Scientist: Which surface does this nanobody cover on the carboxypeptidase regulatory-like domain-containing protein from candidate division NC10 bacterium?

The target sequence is MTMRRIGYVALVGWLTVLPSGSPAQEAMDASSLRLRWDVDPPAQGLQTVCGRVFNDQQMAARRVRVRVEGLDERGEVTRRRDGDVLGQISSRSAGLFCVSMAAGAATYRVTVVSVEWVAETQSP

The starting nanobody is QVQLVESGGGLVQAGDSLRLSCAASGRTDGIYFEGWFRQALGKEREFVAVISWRDGRTYYTDSVKGRFTISRDNAKNTVYLQMNSLKPEDTAVYYCARWVIDDGGDSDEAEQYVYWGQGTQVTVSS

Predicted complex (target, then binder):
Amino acid sequence: MTMRRIGYVALVGWLTVLPSGSPAQEAMDASSLRLRWDVDPPAQGLQTVCGRVFNDQQMAARRVRVRVEGLDERGEVTRRRDGDVLGQISSRSAGLFCVSMAAGAATYRVTVVSVEWVAETQSP
Amino acid sequence: QVQLVESGGGLVQAGDSLRLSCAASGRTDGIYFEGWFRQALGKEREFVAVISWRDGRTYYTDSVKGRFTISRDNAKNTVYLQMNSLKPEDTAVYYCARWVIDDGGDSDEAEQYVYWGQGTQVTVSS
């Protein structure tokens, strides 16, 4: 199971280059969404990763899915789980996600794997 | 399986306070978050506030920080949203939500569900 080419998207030279700025870099994706997440301490063999997806765009984001990857100390993906952002994310707003998975990863990485951009007036 | 019933909505003026309640019944195992979302007319439903079932941590959308407080009464199986300093842009239908994560021994296939209430209208006039 391979990572999607997101890091390599930045390497291919689009305007979606690797994030710069603060030392604690946010996850980057082609959808222009920013992610911040926290990892809960292990409980009962599980670890939960929760975070927010910030929409700095003029349009709403809906059907947003994230991928949480747990990495070992060598950087190998040992666990991967997709999750949904609840609800839609209006312009200049944030959405919430949580994904539970087996405990034991050394670090976690979160990316957006799908998003639907819609005008603020579109009804579901 | 799970029923959520909101109450406490109404018509108020800017600057007023309201407290919303969400009484839950049915299954209580596997709950991870409970909280509130809102949907203004012609807009998308958005996250407002949630509280973690396991450790009581809270998360707020930026536009309500400092004004809204989420809390939980475990004895009554009820979550509250205290809304202070209400603004016209807080006008929306407010939905209670309960996020359930199946935390059995099979973490490969853990399932996540969201249960929604029917909604309660909050209208803030200027």
């Amino acid at each position: 199971m391979t990572m999607r080419r997101i890091g390599y998207v930045a390497l291919v030279g689009w305007l979606t280059v690797l994030p710069s700025g603060s030392p604690a870099q946010e996850a980057m994706d082609a959808s222009s969404l920013r992610l911040r997440w926290d990892v809960d301490p292990p409980a009962q063999g599980l670890q939960t990763v929760c975070g927010r997806v910030f929409n700095d765009q003029q349009m709403a984001a809906r059907r947003v899915r994230v991928r949480v990857e747990g990495l070992d100390e060598r950087g190998e993906v040992t666990r991967r789980r997709d999750g949904d952002v609840l609800g839609q994310i209006s312009s200049r707003s944030a959405g919430l996600f949580c994904v539970s998975m087996a405990a034991g990863a050394a670090t976690y990485r979160v990316t957006v794997v799908s998003v639907e951009w819609v005008a603020e007036t579109q009804s579901p | 399986q799970v029923q959520l019933v909101e109450s406490g909505g109404g018509l108020v003026q800017a600057g007023d306070s309201l407290r919303l309640s969400c009484a839950a019944s049915g299954r209580t195992d596997g709950i991870y978050f409970e909280g509130w979302f809102r949907q203004a007319l012609g807009k998308e439903r958005e996250f407002v506030a949630v509280i973690s079932w396991r450790d009581g941590r809270t998360y707020y959308t930026d536009s309500v920080k400092g004004r809204f407080t989420i809390s939980r009464d475990n004895a009554k199986n009820t979550v509250y949203l205290q809304m202070n300093s209400l603004k016209p842009e807080d006008t929306a239908v407010y939905y209670c939500a309960r996020w359930v994560i199946d935390d059995g021994g099979d973490s490969d296939e853990a399932e996540q569900y969201v249960y929604w209430g029917q909604g309660t209208q909050v209208t803030v006039s200027s």

Colleague: It lies across beta strands bearing target C50, L96 and C98, and reaches loop residues D40, L86 and Q88. Numbering is sequential along each chain, without an antibody scheme. All structures and binding effects here are predictions from computer-generated interfaces, not measurements. Each mutant is compared with the working design, meaning the best so far.

Scientist: What does Y32F do in the binder's CDR1?

Colleague: It ranks about the same, so tyrosine stays. Y32 hydrogen-bonds to target D40 and rests against T48, C50 and C98. Phenylalanine lacks the hydroxyl and keeps only the C98 contact, which suggests the others add little.

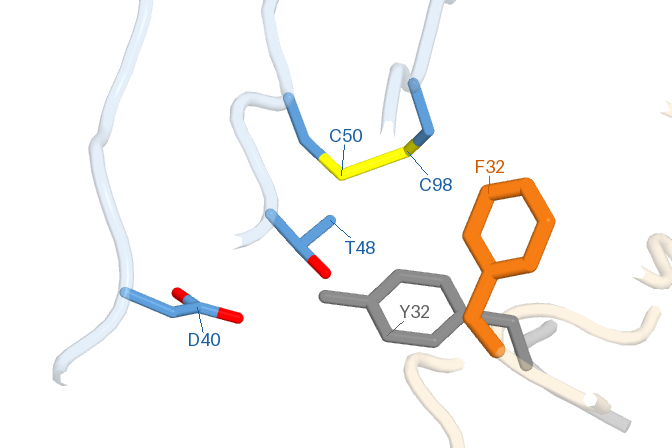
Binder Y32F, with the old side chain gray, the new one orange, and target D40, T48, C50 and C98 blue. Only one of the repeated predictions is pictured each time, with dashes for its possible hydrogen bonds; only those that persist from model to model count as bonds in the text.

Scientist: And W99Y in CDR3?

Colleague: Predicted binding is essentially unchanged, and the mutation is not kept. Both rings lie against target L86, L96 and C98, so a smaller aromatic seems sufficient for this hydrophobic patch.

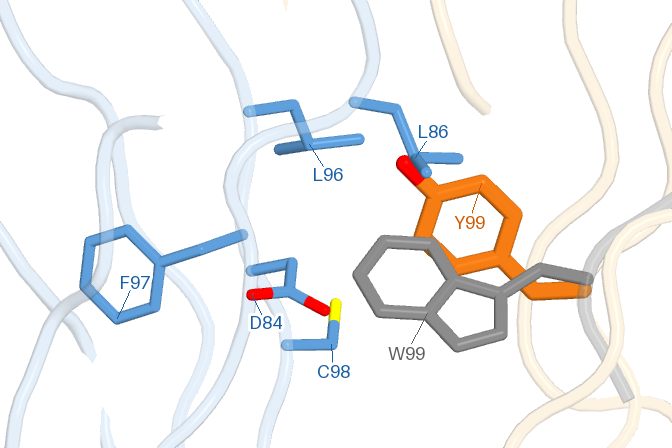
Binder W99Y with target D84, L86, L96, F97 and C98.

Scientist: What about Y59F in CDR2?

Colleague: The ranking holds steady, and Y59 remains. Neither ring makes a consistent target contact here, so removing the hydroxyl has no obvious interaction to disturb.

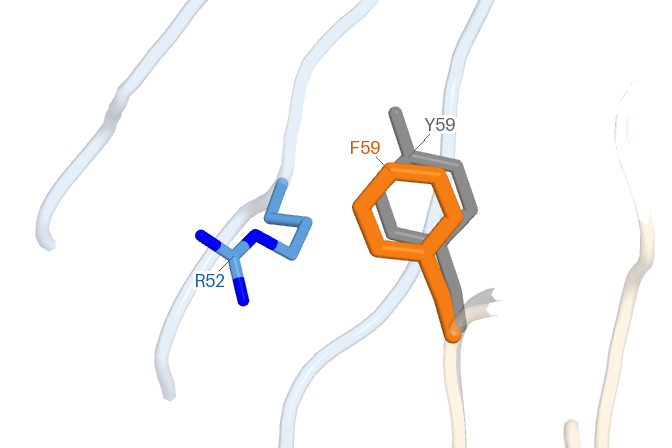
Binder Y59F near target R52, with the old binder overlaid on the new pose.

Scientist: How does Q112Y in CDR3 fare?

Colleague: It ranks worse and is dropped. Glutamine just grazes target C98, V99 and S100, while the tyrosine mutant cannot be placed reliably. A bulky, rigid ring may fit poorly so close to that strand.

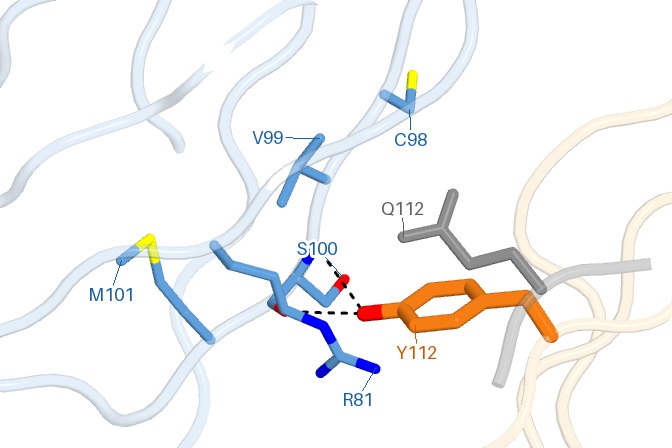
Binder Q112Y with target R81, C98, V99, S100 and M101.

Scientist: What happens with F33I in CDR1?

Colleague: The modelled interface is about as good, so F33 stays. Phenylalanine meets target C50 and C98, whereas isoleucine reaches only C98. A smaller hydrophobic side chain apparently serves here too.

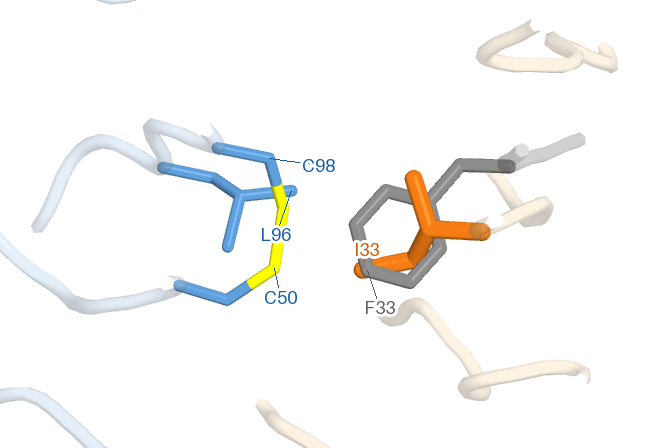
Binder F33I with target C50, L96 and C98.

Scientist: And E109Q, which removes a charge from CDR3?

Colleague: It ranks level with the working design and is not adopted. Glutamate only brushes target R81, and glutamine has no lasting contact. The charge seems to contribute little in this pose.

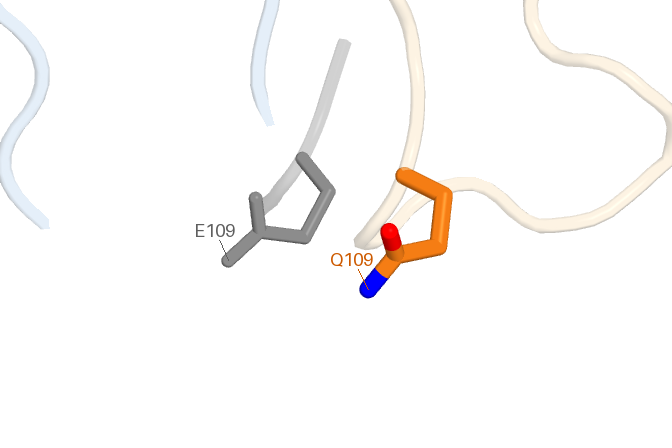
Binder E109Q, with the old binder overlaid on the new pose and no target residue near enough to draw.

Scientist: What does I101M do in the same loop?

Colleague: It is predicted to weaken binding, so isoleucine is retained. I101 sits against target S100, but the methionine mutant has an uncertain pose. A stiffer, branched side chain may support the loop better, though that contact alone does not explain the loss.

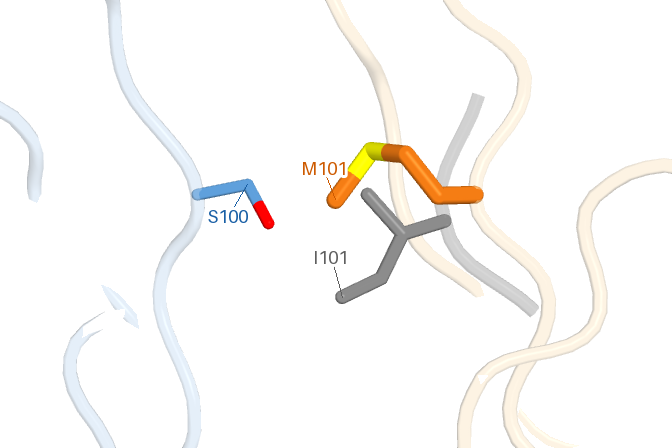
Binder I101M near target S100, with the mutant overlaid on the earlier design's pose.

Scientist: What about W99R?

Colleague: That mutant ranks far worse and is discarded. Tryptophan covers target L86, L96 and C98, and with arginine no dependable arrangement emerges. Since tyrosine is tolerated, the likely problem is trading an aromatic ring for a charge that is costly to bury against nonpolar residues.

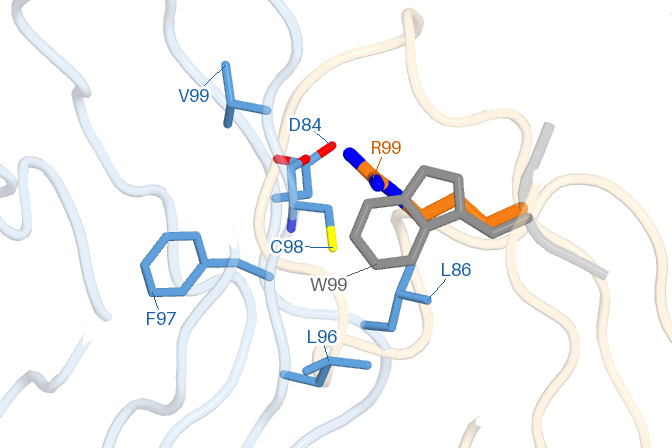
Binder W99R overlaid on the earlier design's pose, with target D84, L86, L96, F97, C98 and V99.

Scientist: And Q112R?

Colleague: The modelled interface deteriorates sharply, and Q112 stays. Glutamine's light contact with target C98, V99 and S100 gives way to an unreliable pose. As with tyrosine, size may be the trouble, and repulsion from target R81 could add to it.

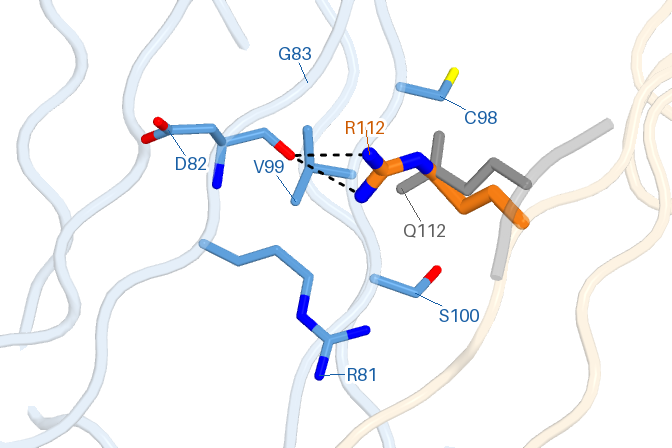
Binder Q112R with target R81, D82, G83, C98, V99 and S100.

Scientist: How does S52K in CDR2 fare?

Colleague: It ranks higher and becomes the working design. Serine has no consistent partner, while lysine forms a salt bridge with target D40. Reaching that acidic loop residue with a longer polar side chain plausibly helps.

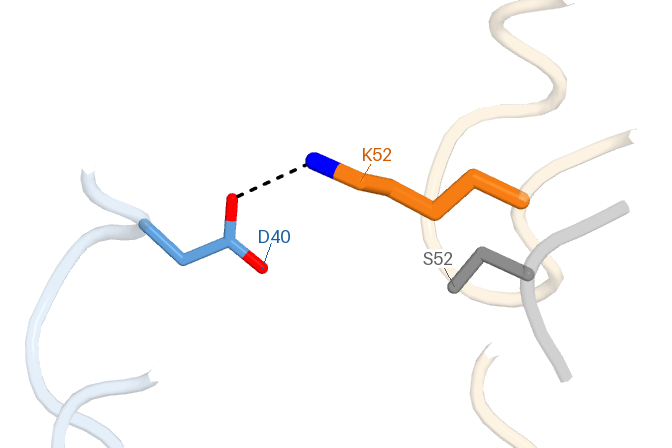
Binder S52K with target D40.

Scientist: What does D108I in CDR3 do on that background?

Colleague: The ranking hardly moves, so D108 remains. Aspartate makes no stable contact, and isoleucine merely skims target L46 and A102, probably burying too little nonpolar surface to matter.

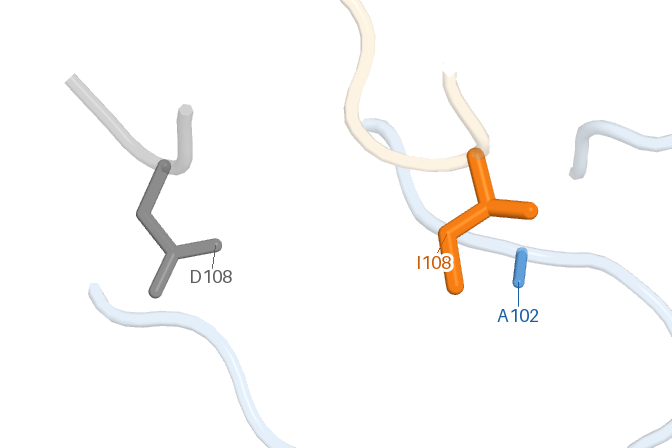
Binder D108I near target A102, with the old binder overlaid on the new pose.

Scientist: What if the new lysine changes, as K52N?

Colleague: It ranks about the same, and lysine stays. The salt bridge to target D40 becomes a faint contact, and binder W99 loses its contact with target F97. So the positive charge seems dispensable. Both lysine and asparagine reach toward D40 where serine does not, but the contacts do not fully explain the tie.

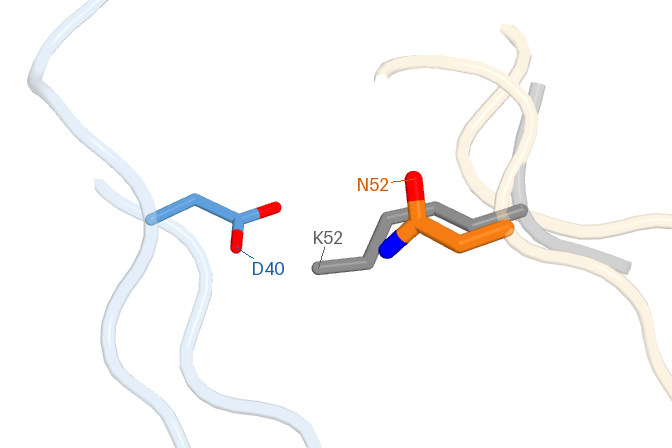
Binder K52N with target D40.

Scientist: And Y32H?

Colleague: Predicted binding is similar, so it is not carried forward. Histidine keeps the contact with target T48, gives up D40, C50 and C98, and hydrogen-bonds to S100. Binder R54 also comes to rest against target D40. These exchanges may balance, or this position may simply matter little.

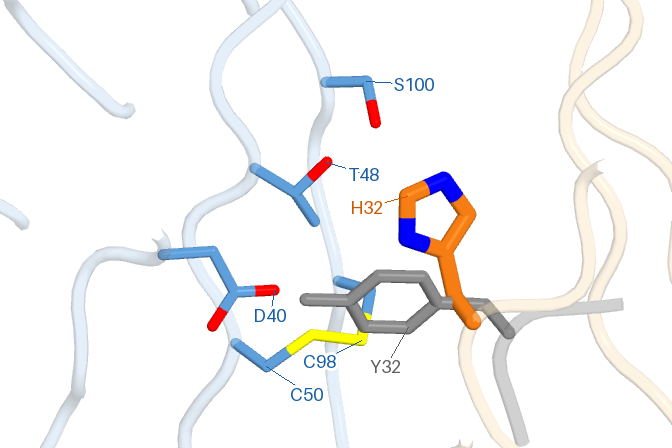
Binder Y32H with target D40, T48, C50, C98 and S100.

Scientist: What happens with V114K in CDR3?

Colleague: The mutant is predicted to bind more weakly and is set aside. Both side chains contact target L86, so the contacts alone do not explain it. Lysine presumably brings a charge to a spot better suited to compact, nonpolar valine.

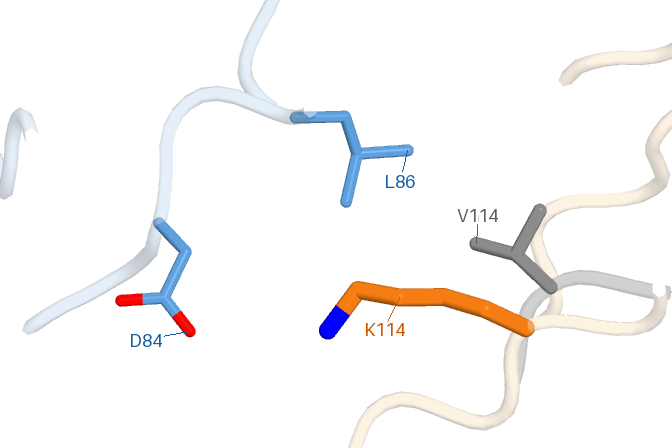
Binder V114K with target D84 and L86.

Scientist: What about W99F?

Colleague: The modelled interface improves, and F99 joins K52 in the working design. Tryptophan contacts target L86, L96, F97 and C98, while phenylalanine keeps only C98. Meanwhile, binder Q112 gains a hydrogen bond to the backbone of target S100. A smaller, wholly nonpolar ring may let CDR3 settle better. Tyrosine's lack of benefit could reflect its hydroxyl or the earlier background.

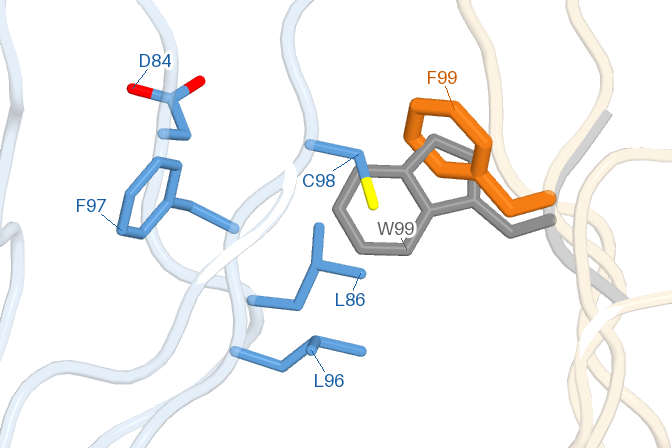
Binder W99F with target D84, L86, L96, F97 and C98.

Scientist: And E34M in CDR1?

Colleague: It ranks better and is kept. Neither residue has a steady target contact, but the pose shifts. Binder F33 and Y59 gain contact with target C50, and binder I101 with target C98, while binder Y32 loses its hydrogen bond to target D40 and its contacts with T48 and C50. The effect looks indirect, perhaps from removing a charge beside the binder's hydrophobic face.

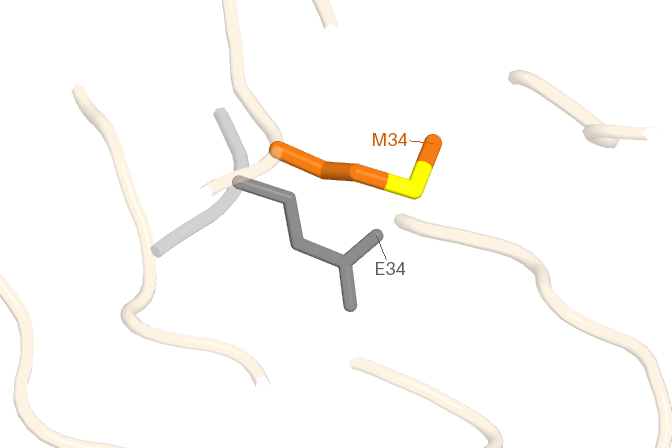
Binder E34M, with no target residue near enough to draw.

Scientist: Which design is best overall?

Colleague: The one carrying E34M, S52K and W99F. It ranks far higher than the starting nanobody, and its interface is confidently predicted.

Its sequence is QVQLVESGGGLVQAGDSLRLSCAASGRTDGIYFMGWFRQALGKEREFVAVIKWRDGRTYYTDSVKGRFTISRDNAKNTVYLQMNSLKPEDTAVYYCARFVIDDGGDSDEAEQYVYWGQGTQVTVSS

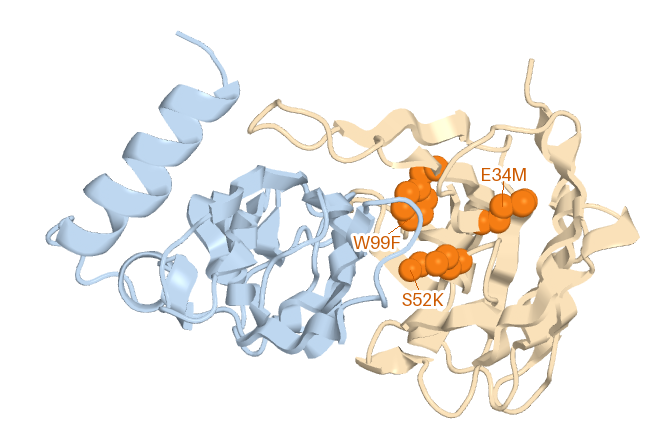
The whole final complex, with the target pale blue, the binder pale orange and the side chains changed by E34M, S52K and W99F as orange spheres.

Scientist: So what does this target want from a binder?

Colleague: The predictions favor a hydrophobic center with a polar rim. In the center, binder F33, Y59, F99 and I101 cover target C50 and C98 between them. Binder F47 and V50 meet target L96, and binder F37 and V114 meet target L86.

At the rim, binder K52 and R57 form salt bridges with target D40, and R57 also with D38. Binder E44, D62, D102, D108 and E109 pair with target R62, R52, R81, R80 and R65, respectively, and binder R45 makes a backbone hydrogen bond with target Q88. Most of these pairs are not probed by a mutation in the final pose, so their individual worth is uncertain.

On the binder, the predictions favor an aromatic at 99, preferably phenylalanine, lysine or asparagine at 52, and methionine over glutamate at 34. They also favor keeping branched I101 and V114, along with Q112, while 32 and 33 tolerate the substitutions tried. They argue against positive charge at 99 or 114, large side chains at 112, and methionine at 101.